# Shaping a minibinder against an S8 family serine peptidase

The target, an S8 family serine peptidase from Enterobacteriaceae (possibly one domain of it): MKIITLFMIFFLTSCTTHNEQKTYENTERVIVTYSEGSKSIILADASRAGLPVVYEMNNMNIVVLSIPEKNVEQVIKRLESLDGVLGVQKDRKEVSLQ

The starting minibinder, 85 residues long: GSDDDIIIIKISESEYIILRRVLAKLTEAKKDNDDDKIRDIIDEFIEFLKTEDRDFELIAQIILRFFSSNDDSFFFRFFKFEDLD

Here is the predicted structure of the unmutated complex.
Amino acid sequence: MKIITLFMIFFLTSCTTHNEQKTYENTERVIVTYSEGSKSIILADASRAGLPVVYEMNNMNIVVLSIPEKNVEQVIKRLESLDGVLGVQKDRKEVSLQ
Amino acid sequence: GSDDDIIIIKISESEYIILRRVLAKLTEAKKDNDDDKIRDIIDEFIEFLKTEDRDFELIAQIILRFFSSNDDSFFFRFFKFEDLD
Repeated sequence: MKIITLFMIFFLTSCTTHNEQKTYENTERVIVTYSEGSKSIILADASRAGLPVVYEMNNMNIVVLSIPEKNVEQVIKRLESLDGVLGVQKDRKEVSLQ
Repeated sequence: GSDDDIIIIKISESEYIILRRVLAKLTEAKKDNDDDKIRDIIDEFIEFLKTEDRDFELIAQIILRFFSSNDDSFFFRFFKFEDLD
């Protein structure tokens, strides 16, 4: 029983690579909305800056990036300057559905 | 009877922005009678909600009711911002 439990936990850990979070617990998520055809520009920028991609929503033209909180303002300004970026928002505000 | 209790689900700003974009894309796909696109949009949104480990049941119901109603004002009837300082 203990061995089976360890085996299942080990497999789940190995299978859950790149779910959404990495080692950046003090990071902020930023929502980047882009015009059709501009996704590669954003991904290339994120790759050069070492920013993890949390999620890609191709049909919605959205990419969610994880950014170290100390750099977030600088990175937001840079992302906003890229061709085809329609908006960049921090993931900090809560809204209520009624 | 029915209660006037309002179910309040707190969502992140990213979830709200994505929800609004999903509704806009669904409206466009519905205009084009593009059932494959509608299915793709819904599937992608559901996968996002699972990734966020959210109770998406109410959010999904709002989207389904909007899509069924063919009325853009449906979204604004059920969706309010509550500013938390």

The site centres on target strands bearing Ile31, Tyr55, Met57 and Ile62. Beside them lie a short helix, Asn58 to Met60, and a charged loop around Asp91 that leads into the target's last strand. The binder pairs a strand of its own with target Val95 and Leu97 and lays its first two helices across the rest.

All structures and binding effects here come from computation rather than measurement. Each mutant is compared with its parent, the best design so far, and its replacements are kept only if it becomes the new parent.

## The two helices and their neighbouring loops

Q: Imagine Arg21Gln/Glu82His/Asp85Asn. Binder Arg21, in the first helix, touches target Thr33, Met60, Asn61 and Ile62, while the two tail residues make no lasting contact. How would predicted affinity compare?

A: It is predicted to be higher, and this mutant becomes the parent. Gln21 still packs against target Met60 and Ile62 and hydrogen-bonds to the Met60 backbone, while the new tail residues stay free. Arginine's reach and charge seem dispensable, though no single replacement can take the credit.

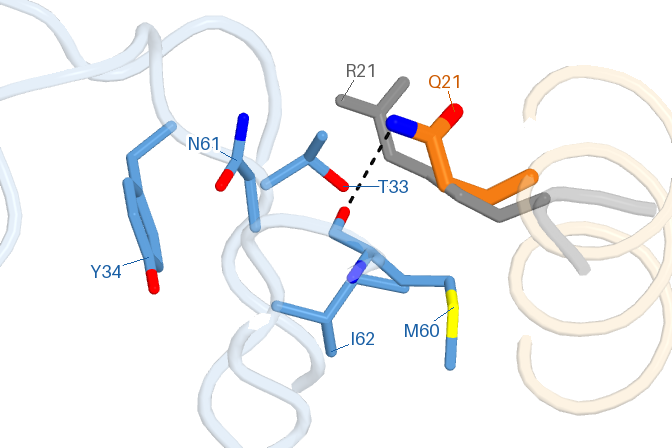
Arg21Gln, with the old side chain gray, the new one orange, and target residues including Thr33, Met60 and Ile62 blue. The close-ups each come from a single predicted structure, whose polar contacts are dashed; the description keeps to bonds found in a majority of the models.

Q: Binder Glu13 begins the first helix and rests against target Gln89. Would modelled binding suffer with Glu13Leu?

A: No, it is predicted to hold steady, and the parent stays. The binder shifts, and Leu13 meets target Arg92 and Val95, with a backbone hydrogen bond to Arg92. Binder Ile18 leaves target Ile31, so gains and losses may cancel.

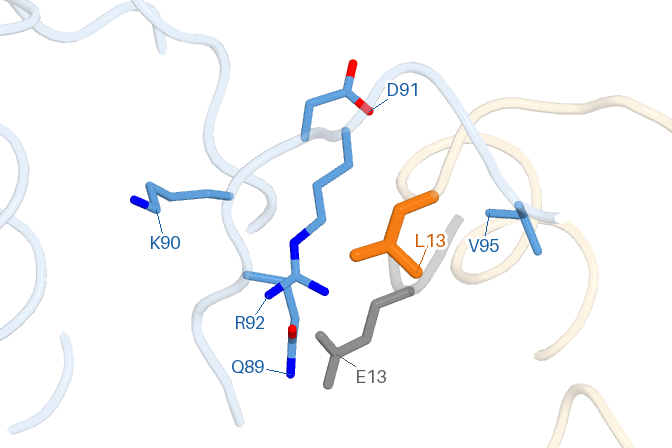
Glu13Leu beside target Gln89, Arg92 and Val95.

Q: Does Phe45Ser/Glu52Arg push computed affinity up or down? Binder Phe45, in the second helix, grazes target Met57 and Met60, and loop residue Glu52 forms a salt bridge with target Arg29.

A: Down, by prediction, and no reliable pose emerges. Arg52 may repel target Arg29, and losing the phenylalanine may loosen the binder's fold.

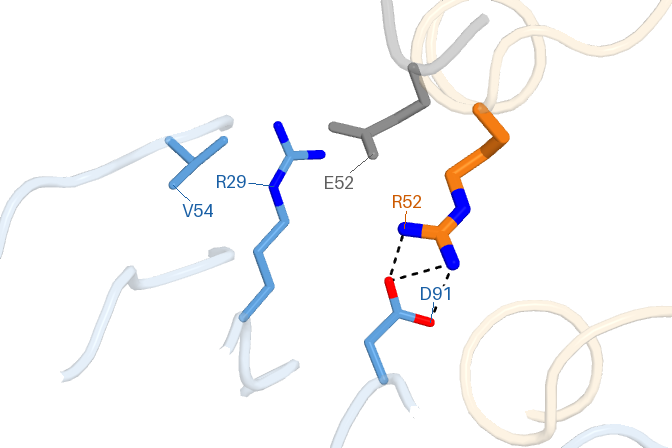
Glu52Arg with target Arg29, Val54 and Asp91.

Q: How does predicted affinity change with Asp4Glu/Asp5Leu/Glu13Phe/Arg54His? Binder Glu13 touches target Gln89, loop residue Arg54 pairs with target Asp91, and the binder's two loop aspartates have no steady partner.

A: It falls. Phe13 spreads over target Gln89, Asp91, Arg92 and Val95, but His54 loses the salt bridge. That loss may outweigh the new packing, or the ring may fit poorly.

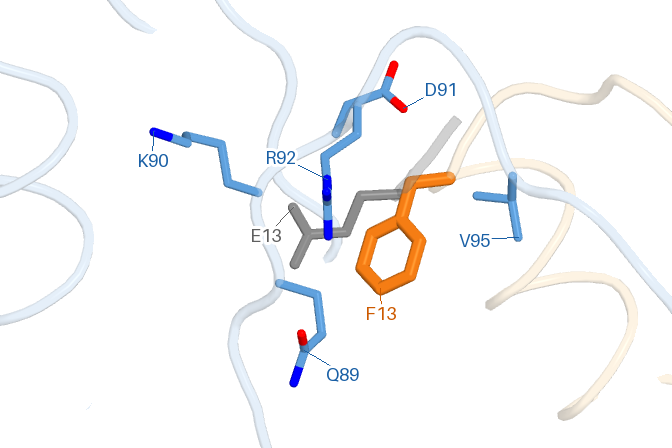
Glu13Phe near target Gln89, Asp91, Arg92 and Val95, with the old binder laid onto the new pose.

Q: Is Lys10Leu/Glu44Ser expected to be a better binder than the parent? Binder strand residue Lys10 brushes target Val95. Glu44, in the second helix, lies against target Met57, Asn59 and Met60 and hydrogen-bonds to the backbone of Asn58 and Asn59.

A: No, it is predicted to be far poorer, and it cannot be placed with confidence. Serine is probably too short to reach that backbone, although Leu10 may contribute.

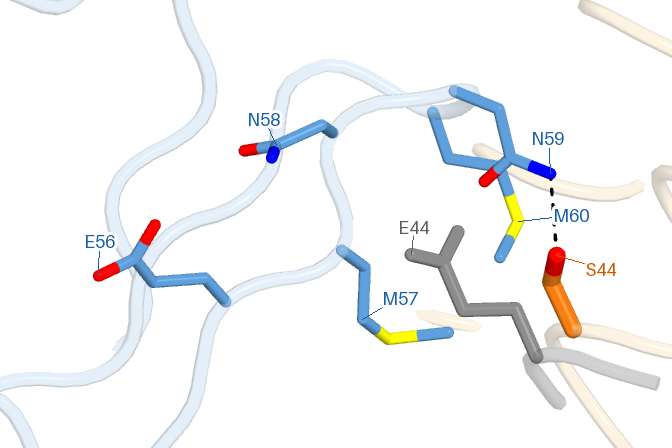
Glu44Ser beside target Glu56 through Met60.

Q: Binder Phe48, in the second helix, sits against target Tyr55 and Met57. What does Phe48Glu do to predicted binding?

A: Negative, and strongly so, with no dependable pose. This lone replacement puts a charge where an aromatic ring covered a hydrophobic patch. It probably sacrifices packing and adds the cost of stripping water from a carboxylate.

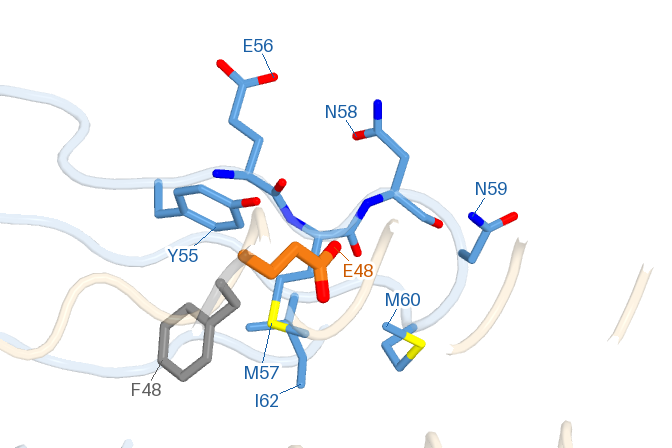
Phe48Glu laid onto the earlier design's pose, near target Tyr55 and Met57.

Q: Picture the parent with only Lys25Ala/Glu52Val changed. Binder Lys25, in the first helix, leans on target Met60, and Glu52 pairs with target Arg29. Where would computed affinity stand?

A: Lower in the prediction, and the pose is uncertain. Lost cover on Met60 or the broken salt bridge could each explain it.

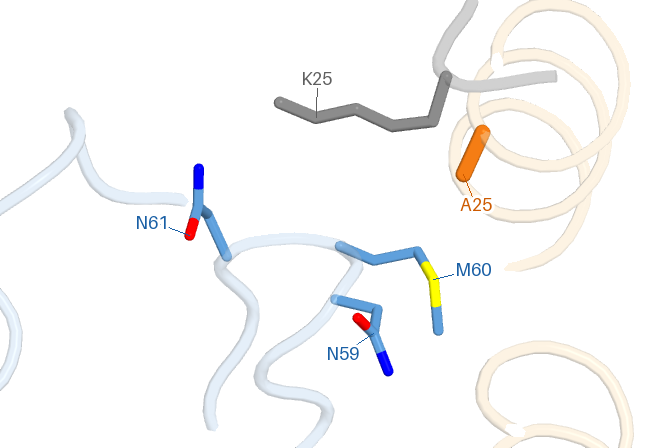
Lys25Ala with target Asn59, Met60 and Asn61.

## Around the target's Asp91 loop and short helix

Q: Would Ile7Lys/Ser14Leu harm modelled binding? Binder loop residue Ile7 skims target Leu97. Ser14, in the first helix, touches target Ile31 and hydrogen-bonds to Asp91.

A: No, predicted binding improves, and this becomes the parent. Leu14 reaches target Ile31, Tyr55 and Val64 while its backbone bonds to Asp91. Lys7 remains marginal, so filling this hydrophobic patch is the likelier cause.

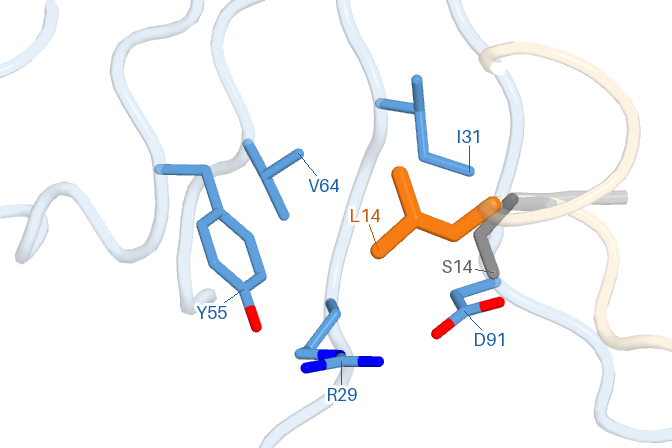
Ser14Leu among target Ile31, Tyr55, Val64 and Asp91, with the old binder laid onto the new pose.

Q: Binder Ser12, in the loop before the first helix, only just reaches target Asp91 and Lys93. Which way would you expect Ser12Trp to move affinity?

A: The prediction is down. Trp12 packs against target Asp91 and Arg92, but the binder shifts. Making room for so large a ring may disturb the fit elsewhere.

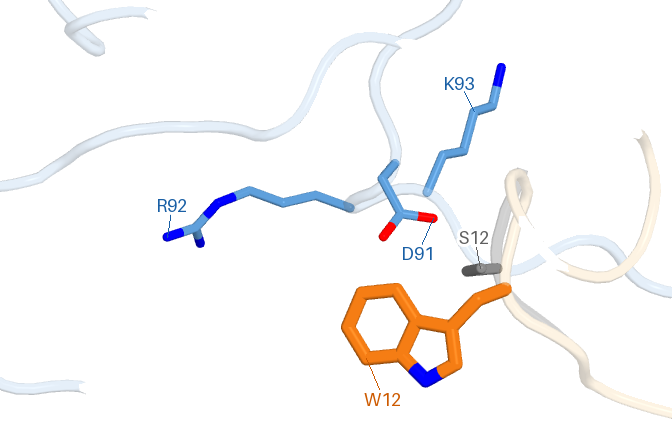
Ser12Trp by target Asp91, Arg92 and Lys93, with the old binder laid onto the new pose.

Q: What happens to predicted affinity with Ser12Arg/Ile17Val/Glu44Asp? Binder Ser12 borders the target's charged loop, Ile17 in the first helix covers target Ile31 and Gln89, and Glu44 bonds to the backbone of target Asn58 through Met60.

A: It drops. Arg12 gains a salt bridge to target Asp91 but sits near the like charge of Arg29, and Val17 keeps both partners. Asp44 holds only target Asn59 and loses the backbone bonds, which suggests that one methylene of reach matters.

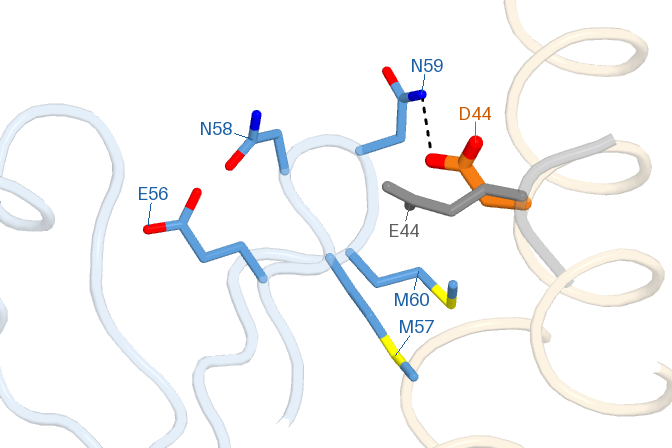
Glu44Asp with target Asn58, Asn59 and Met60.

Q: Is Glu44Val alone, replacing that same backbone-bonding glutamate, expected to make a better binder?

A: No, a much poorer one is predicted. Val44 still touches target Asn59 and Met60, but its side chain cannot hydrogen-bond, and binder Phe48 loses target Tyr55. Packing apparently cannot substitute for the carboxylate's grip on the short helix.

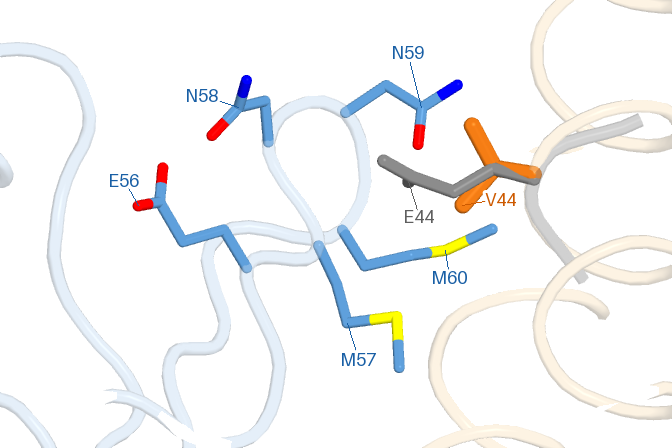
Glu44Val facing target Glu56 through Met60.

Q: Binder Glu13 now contacts target Asp91 and forms a salt bridge with Arg92. Ile17 covers target Ile31 and Gln89, and Phe78, in the fourth helix, grazes target Leu97. What verdict describes the computed effect of Glu13Asp/Ile17Asp/Phe78Tyr?

A: Negative, by a wide margin. Asp13 keeps its backbone bonds without the salt bridge, Asp17 hardly reaches its partners, and Tyr78 has no steady contact. A charge facing the hydrophobic target Ile31 is a plausible cause, though it is not isolated.

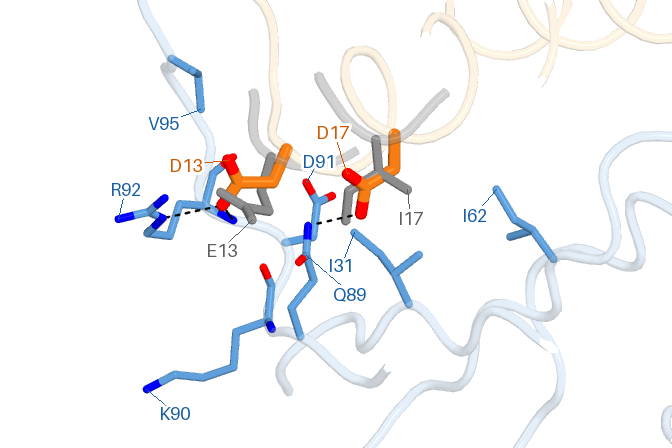
Glu13Asp/Ile17Asp near target Ile31, Gln89 and Arg92.

Q: Suppose Glu13Leu is made in the present parent, where the glutamate pairs with target Arg92. How would modelled affinity compare?

A: Predicted affinity is higher, and the mutant becomes the parent. Leu13 keeps the backbone bonds to target Asp91 and Arg92 and lies against Arg92 and Val95. The same replacement was neutral before Ile7Lys/Ser14Leu, so neighbouring Leu14 may seat the helix where a second leucine pays off.

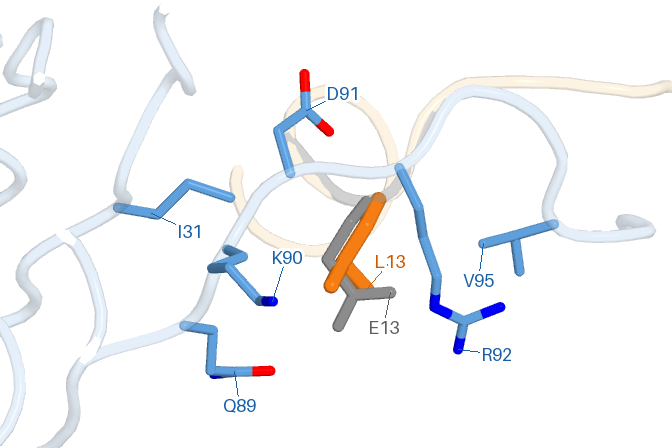
Glu13Leu with target Ile31, Asp91, Arg92 and Val95.

## The target's methionines and the rim of the site

Q: Would predicted binding suffer from Ile18Ala/Val22Ala/Ile59Leu/Phe67Val? In the binder's first helix, Ile18 touches target Met57 and Val22 touches target Met60. The other two, in the third helix, make no steady target contact.

A: No, it is computed to improve, giving a new parent. Ala18 makes only light contact and Ala22 retains target Met60. Binder Leu13 gains target Ile31, and Phe45 takes over from Ile41 against target Met60. Smaller side chains may let the helices settle better, though the third-helix replacements could also act through the fold.

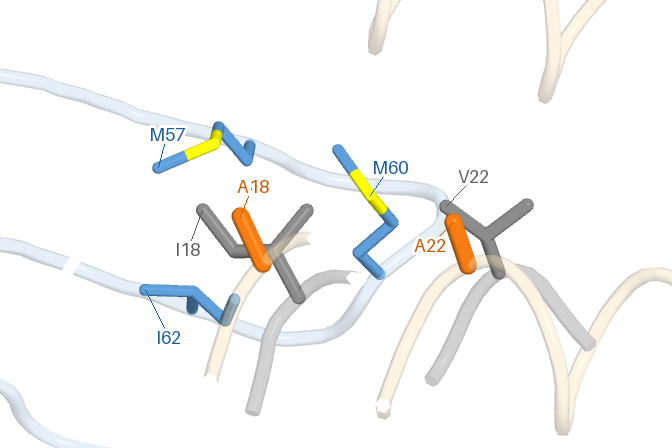
Ile18Ala/Val22Ala by target Met57, Met60 and Ile62, with the old binder laid onto the new pose.

Q: Leu84, in the binder's tail, rests on target Glu94 and Val95. Does Leu84Val send computed affinity up or down?

A: Neither, the prediction suggests, so the parent stays. Val84 merely brushes target Glu94 and Ser96, so the leucine's packing probably adds little.

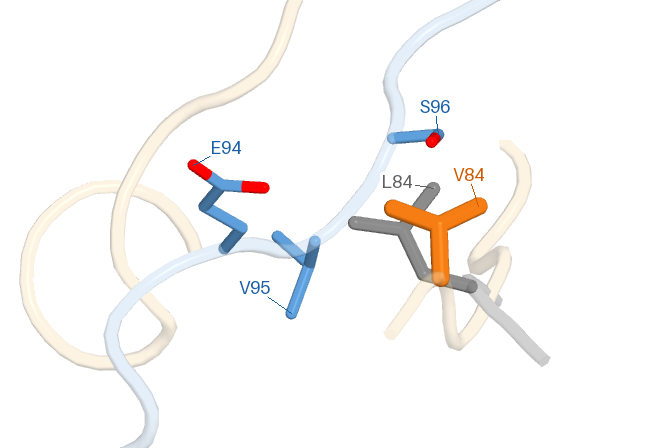
Leu84Val beside target Glu94, Val95 and Ser96.

Q: How does predicted affinity respond to Glu44Ala/Phe48Tyr/Glu52Pro/Arg77Leu? Binder Glu44 grips the target's short helix, Phe48 covers target Tyr55 and Met57, and Glu52 bonds to target Arg29 and Tyr55. Arg77, in the fourth helix, has no steady partner.

A: It falls steeply, leaving no trustworthy pose. Losing Glu44 could be enough, judging by Glu44Val, so this says little about tyrosine or proline individually.

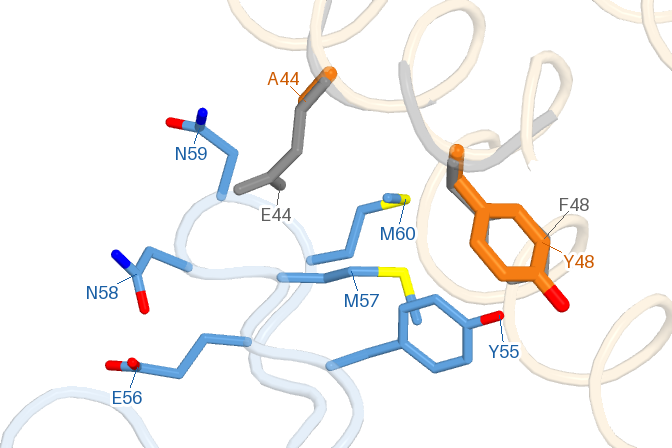
Glu44Ala/Phe48Tyr laid onto the earlier design's pose, beside target Tyr55 through Met60.

Q: Is Leu13Ala/Leu14Lys/Lys37Glu/Arg54Thr predicted to bind better than the parent? The binder's two leucines cover target Ile31, Tyr55, Val64, Arg92 and Val95. Lys37, in the second helix, hydrogen-bonds to target Asn59, and Arg54 to target Tyr55.

A: No, it is modelled as far weaker. Ala13 gives up the hydrophobic contacts, and Lys14 pairs with target Asp91 but lies near Arg29. Glu37 and Thr54 disengage, and binder Glu52 loses its salt bridge. Trading the leucines' packing for a charge probably explains part of the loss.

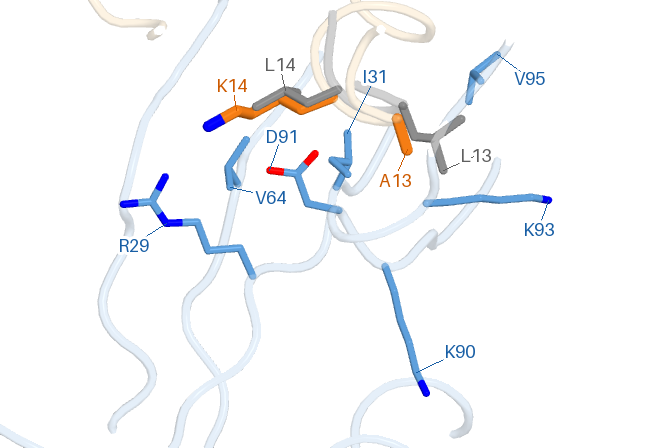
Leu13Ala/Leu14Lys among target Arg29, Ile31, Asp91 and Val95.

Q: Binder Arg54 bonds to target Tyr55 close to the like-charged Arg29, and tail residue Phe81 lies on target Leu97. What is the predicted effect of Arg54Ser/Phe81Met?

A: Neutral, and the parent is retained. Neither new residue holds a target contact. These rim contacts may be worth little, or relief of the repulsion may offset their loss.

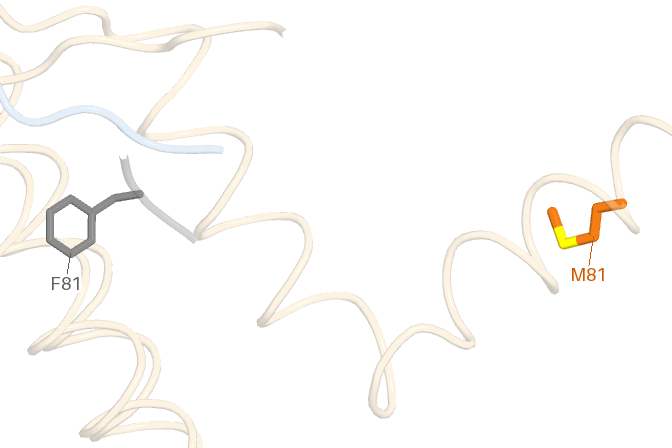
Phe81Met with the old binder laid onto the new pose and no target residue near enough to draw.

## The whole interface

The best design carries Ile7Lys/Glu13Leu/Ser14Leu/Ile18Ala/Arg21Gln/Val22Ala/Ile59Leu/Phe67Val/Glu82His/Asp85Asn. It is predicted to bind far better than the start, with a confidently modelled interface.

Its sequence: GSDDDIKIIKISLLEYIALRQALAKLTEAKKDNDDDKIRDIIDEFIEFLKTEDRDFELLAQIILRFVSSNDDSFFFRFFKFHDLN

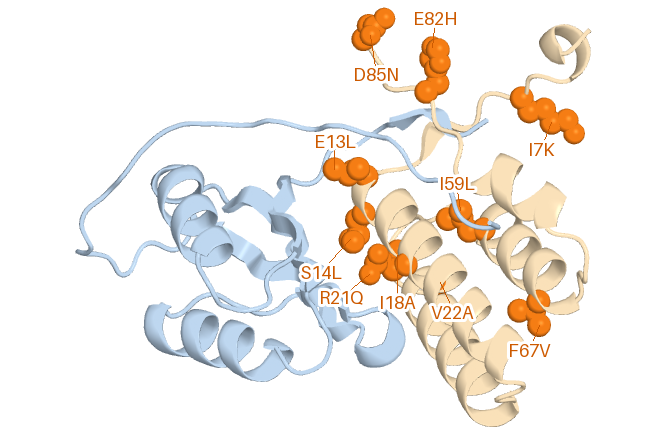
The final complex, with the target pale blue, the binder pale orange and side chains that differ from the start as orange spheres.

The predictions favor two anchors on the binder's second helix, each supported by a single replacement: glutamate at 44, reaching the backbone of target Asn58 through Met60, and a hydrophobic ring at 48, over target Tyr55 and Met57. On the first helix they favor leucines at 13 and 14 and, less certainly, a hydrophobic residue at 17, all gathered around target Ile31. Binder Ile9 and Ile11 pair with the target's last strand through their backbones.

Evidence from combined replacements also leans toward small residues at binder positions 18 and 22, glutamine at 21, and glutamate at 52 opposite target Arg29. The predictions disfavor a shorter or nonpolar side chain at 44, tryptophan at 12, and a charge at 48, and probably also charges at 14 and 17, where the target presents a hydrophobic face.